The target is a PilZ domain-containing protein from Acidobacteriota, or possibly one domain of it: MEQRAQRRTKAMIPVRLSGTDARGEIFEETLEAQDVSRRGLSVLTRRDLAVSSTISIVIPGRGRFQPGQGPSDFLVDATVVRVEKSGDLNRIALRFVGATLATYSAETV

The starting antibody Fv, with each chain numbered sequentially, is: VH: QVQLVQSGAEVKKPGASVKLSCKASGYTFTIYLMHWVRQAPGQSLEWLGWILPHSRIKQYSQKFQDRVTITRDTSARTSYMELSSLRSGDTAVYFCARQDLSSTELEFKYWGKGTLVTVSS VL: DIQMTQSPDSLAVSLGERATINCKSSQSLFSSYTQKNVLAWYQQKPGQPPKVLIYWGSTRASGVPDRFSASGSGTDFTLTISSLQAADVAVYYCHQIYLATTTFGQGTKVEIK

Every structure and binding outcome here is a computed prediction, and nothing has been measured.

The light L99G mutant is predicted to bind the target far worse than the starting design. Light L99, in CDR-L3, packs against target G24, and with glycine in its place the complex cannot be modelled with confidence. Glycine removes the side chain and loosens the backbone, either of which could unsettle this loop. The leucine stays.

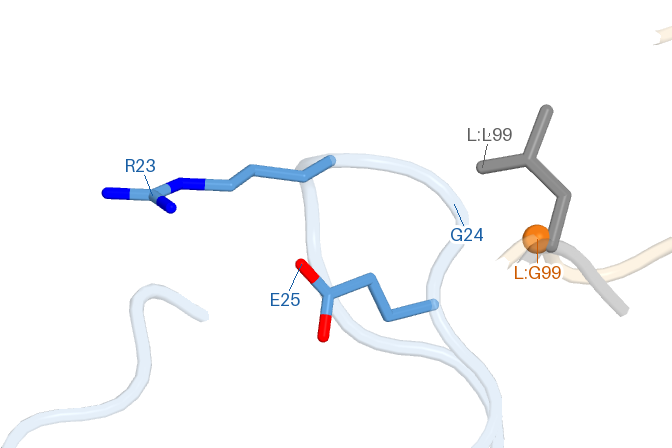
Light L99G is laid onto the earlier design's pose near target R23, G24 and E25, with the old side chain in gray, the new residue in orange and the target in blue. Throughout, dashed lines are the polar contacts of just the one model drawn; the text goes by what most predictions agree on, which may be fewer bonds.

Putting light L99N into the binder should make binding much weaker. Asparagine is close to leucine in size but polar, and it too leaves the binder without a reliable placement. Taken with the glycine result, this suggests that the surface at target G24 favors a nonpolar partner, so the starting design is kept.

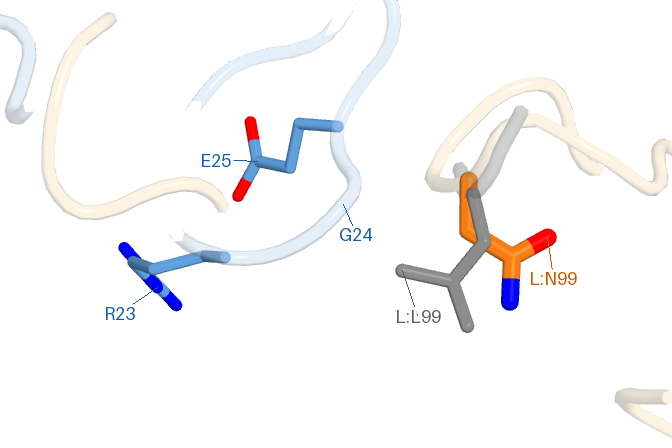
Light L99N is shown with target R23, G24 and E25.

The modelled interaction of the light Y98A mutant loses strength against the starting design. Light Y98, also in CDR-L3, packs against target E25 and forms a hydrogen bond with it. No dependable arrangement emerges for the alanine mutant, perhaps because a methyl group is too small to fill the space beside the glutamate. The mutation is dropped.

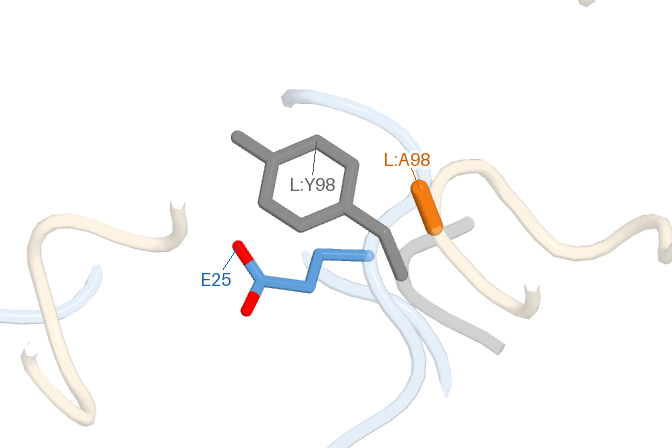
Light Y98A is shown beside target E25.

With light Y33L in the binder, the predicted verdict on binding is much worse. This CDR-L1 tyrosine lies against target R23, E25, R46 and R47, whereas the leucine mutant has no clear docking position. A flat aromatic ring with a polar tip suits long, charged side chains, arginine especially, and leucine probably cannot reproduce that fit. The tyrosine is retained.

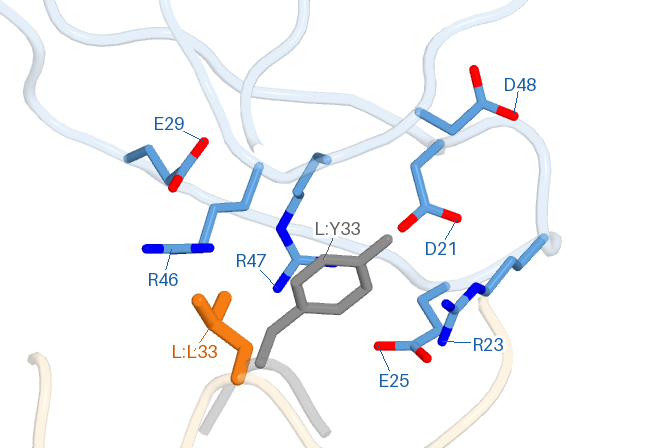
Light Y33L is laid onto the earlier design's pose among target D21, R23, E25, E29, R46, R47 and D48.

The heavy I31T mutant is expected to gain affinity for the target. Heavy I31, in CDR-H1, only grazes target R16 and L75, and threonine keeps just the faint contact with R16. A smaller, more polar residue may be more comfortable at the rim of the interface, but the contacts do not explain the gain. This mutant becomes the best design so far.

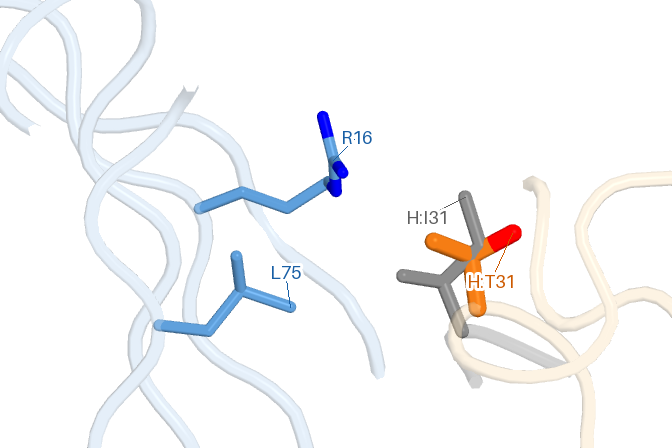
Heavy I31T is shown with target R16 and L75.

Against the best design so far, heavy L33Y is predicted to make a much poorer binder. Heavy L33, in CDR-H1, rests on target I26, a natural pairing of aliphatic side chains. With tyrosine there, the position of the binder becomes uncertain. The larger, more polar side chain may disturb that pairing, although there are no trustworthy contacts to show how. The design keeps its leucine.

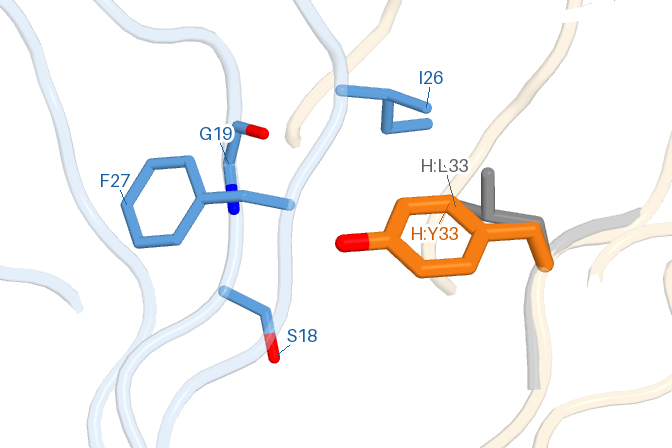
Heavy L33Y is laid onto the earlier design's pose near target S18, G19, I26 and F27.

The heavy I57L mutant is predicted to bind the target better than the best design so far. In CDR-H2, heavy I57 packs against the target strand at T54, I55 and S56. Leucine keeps T54 and S56 but gives up I55, and elsewhere a backbone hydrogen bond between light Y33 and target R46 disappears. These losses do not account for an improvement, though leucine, which branches farther from the backbone, may sit more easily against the strand. The mutation is carried forward with heavy I31T.

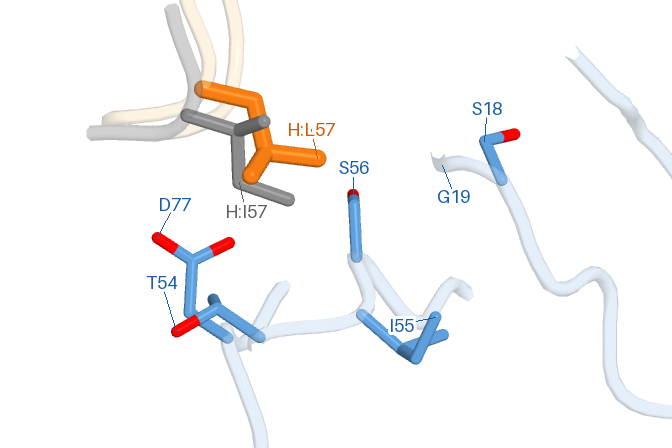
Heavy I57L is shown with target S18, G19, T54, I55, S56 and D77.

Adding heavy S55I should make binding far weaker. Heavy S55, in CDR-H2, forms a hydrogen bond with target D77, and the isoleucine mutant yields no convincing complex. Isoleucine has no hydroxyl to offer and would put nonpolar bulk next to a carboxylate, which plausibly explains the loss. The serine remains.

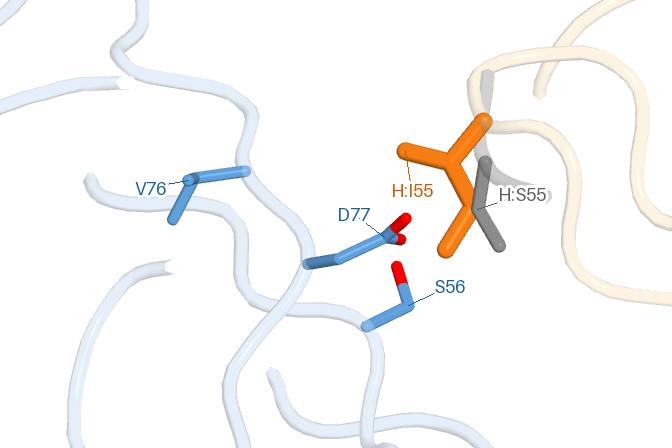
Heavy S55I is shown with target S56, V76 and D77.

The computed interaction of the light Y98L mutant gains strength over the best design so far. Leucine gives up the tyrosine's hydrogen bond to target E25 but still packs against that residue, and its backbone now forms a hydrogen bond with the backbone of target I26. Other contacts appear too: light L99 packs against target E25, light A100 packs against target T20, and the backbone of heavy S102 bonds to target E28.

Since alanine fares worse here and leucine better, the position seems to need some bulk but can do without the hydroxyl. Leucine may supply that bulk while letting CDR-L3 settle against the target strand. Light Y98L joins the two heavy mutations in the best design so far.

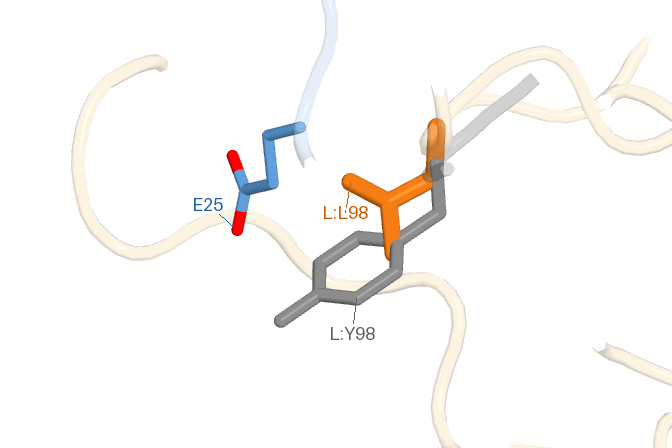
Light Y98L is shown beside target E25.

With heavy L33Y placed in this updated binder, the predicted verdict on binding is worse. This time the contacts can be read: the tyrosine keeps the leucine's packing against target I26, reaches target S18, and forms hydrogen bonds with the backbone of target G19 and F27. Light S32 also gains a backbone hydrogen bond to target R46.

However, heavy S102 loses its bond to target E28, and light A100 no longer packs against target I26. The larger ring may win its local contacts by shifting the neighboring loops, which shows why a mutation has to be judged across the whole interface. Heavy L33 is kept.

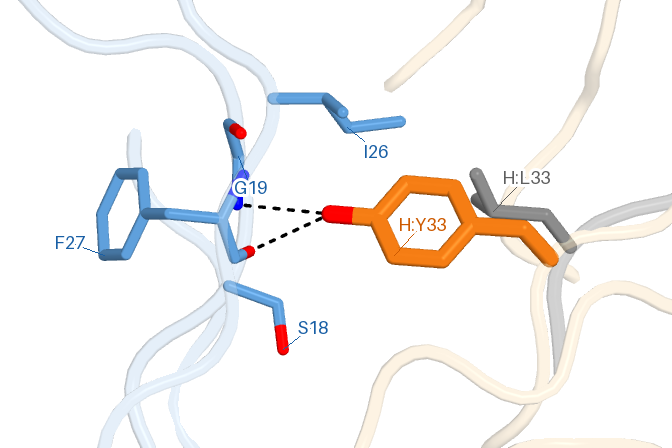
Heavy L33Y is shown with target S18, G19, I26 and F27.

The heavy H54F mutant is expected to keep roughly the affinity of the best design so far. Heavy H54, in CDR-H2, forms a hydrogen bond with target S56 and packs against target V58 and L75. Phenylalanine cannot make that bond, but it packs against target S56, V58, L75 and V76, while heavy S55 picks up a hydrogen bond to target S56. The wider nonpolar contact and the replacement bond seem to offset what is lost. With no clear gain, the histidine stays.

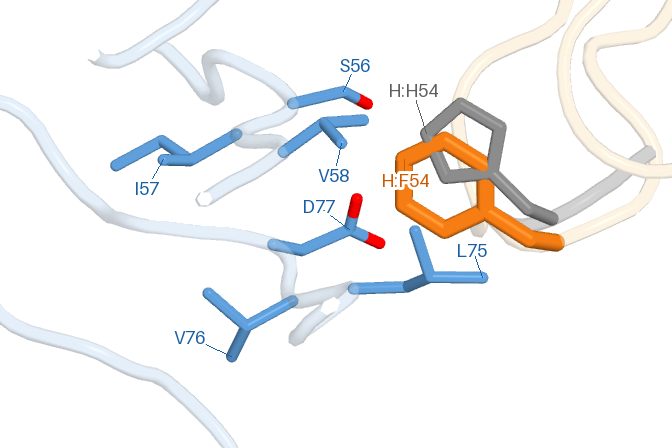
Heavy H54F is shown with target S56, I57, V58, L75, V76 and D77.

Against the best design so far, heavy R56I is predicted to leave binding about unchanged. Heavy R56, in CDR-H2, bonds to target D77 through its backbone, so isoleucine can keep that hydrogen bond, and it adds packing against target T54. An arginine near an aspartate might look essential, but its charge appears to contribute little here. The mutation is not adopted.

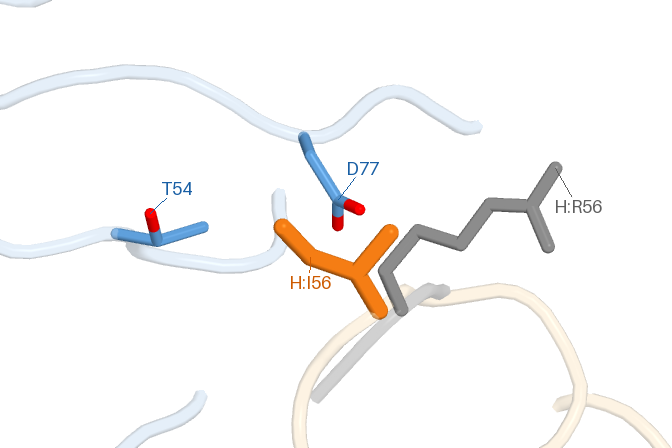
Heavy R56I is shown with target T54 and D77.

The heavy W50E mutant is predicted to bind the target far worse than the best design so far. Heavy W50, in CDR-H2, packs against target I26, and with glutamate the binder finds no well-defined position. The likely cause is the exchange of a broad aromatic surface for a smaller, charged group beside a hydrophobic side chain. The tryptophan is retained.

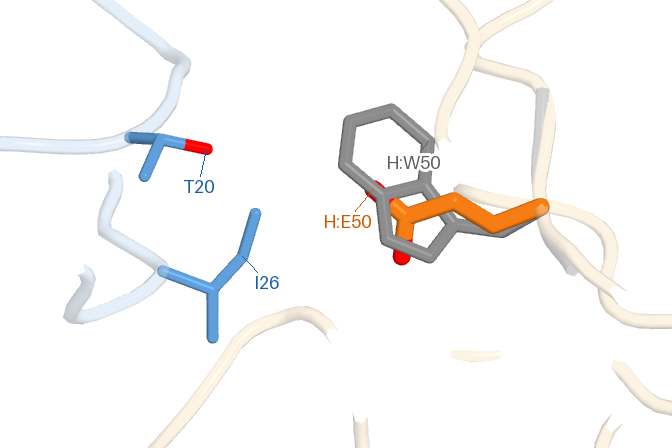
Heavy W50E is laid onto the earlier design's pose near target T20 and I26.

Introducing light Y33R should make binding much weaker. In the best design so far, light Y33 packs against target R23, E25, R46 and R47, and forms hydrogen bonds with target R23 and the backbone of target D48. Arginine makes a salt bridge with target E25 but keeps only the packing against target R47, whose positive charge now lies close to its own. Hydrogen bonds also vanish between light S31 and target E25, light S32 and target R23, and the backbones of light L98 and target I26.

The salt bridge apparently cannot pay for the repulsion and the lost contacts. As uncharged leucine also fares badly here, the tyrosine's own shape and chemistry probably matter, and it stays.

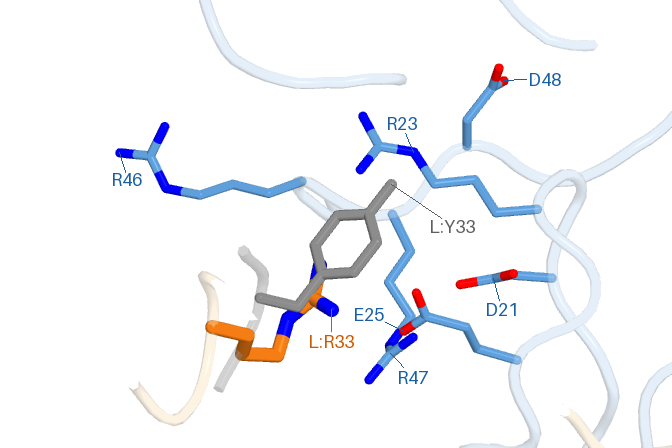
Light Y33R is shown among target D21, R23, E25, R46, R47 and D48.

The best design overall carries heavy I31T, heavy I57L and light Y98L. Its interface is modelled with confidence, and it is predicted to bind far better than the starting design.

Its sequence is: VH: QVQLVQSGAEVKKPGASVKLSCKASGYTFTTYLMHWVRQAPGQSLEWLGWILPHSRLKQYSQKFQDRVTITRDTSARTSYMELSSLRSGDTAVYFCARQDLSSTELEFKYWGKGTLVTVSS VL: DIQMTQSPDSLAVSLGERATINCKSSQSLFSSYTQKNVLAWYQQKPGQPPKVLIYWGSTRASGVPDRFSASGSGTDFTLTISSLQAADVAVYYCHQILLATTTFGQGTKVEIK

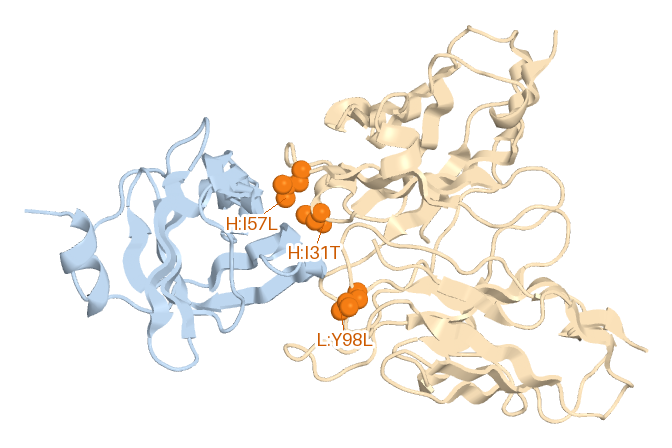
The whole final complex is shown with the target in pale blue, the binder in pale orange and the side chains that differ from the start as orange spheres.

The predictions favor a binder that grips the target strand from G24 to E28 with nonpolar side chains and backbone hydrogen bonds. Heavy L33, W50 and L101 gather around target I26, and light L98 and L99 pack against target E25, with L99 also covering G24. The backbones of light L98, light A100 and heavy S102 bond to the same stretch. Beside it, the charged patch of target R23, E25, R46 and R47 favors tyrosine at light 33, supported by hydrogen bonds from light S31 and S32.

Around target T54, S56, L75 and D77, the predictions favor leucine at heavy 57 and a small hydrogen-bonding serine at heavy 55. There is more freedom at heavy 54, where histidine and phenylalanine do about equally well, and at heavy 56, which bonds through its backbone. At the rim, threonine is preferred to isoleucine at heavy 31.

The changes they disfavor are a tiny side chain at light 98 or 99, a polar one at light 99, leucine or arginine at light 33, tyrosine at heavy 33, a negative charge at heavy 50 and nonpolar bulk at heavy 55.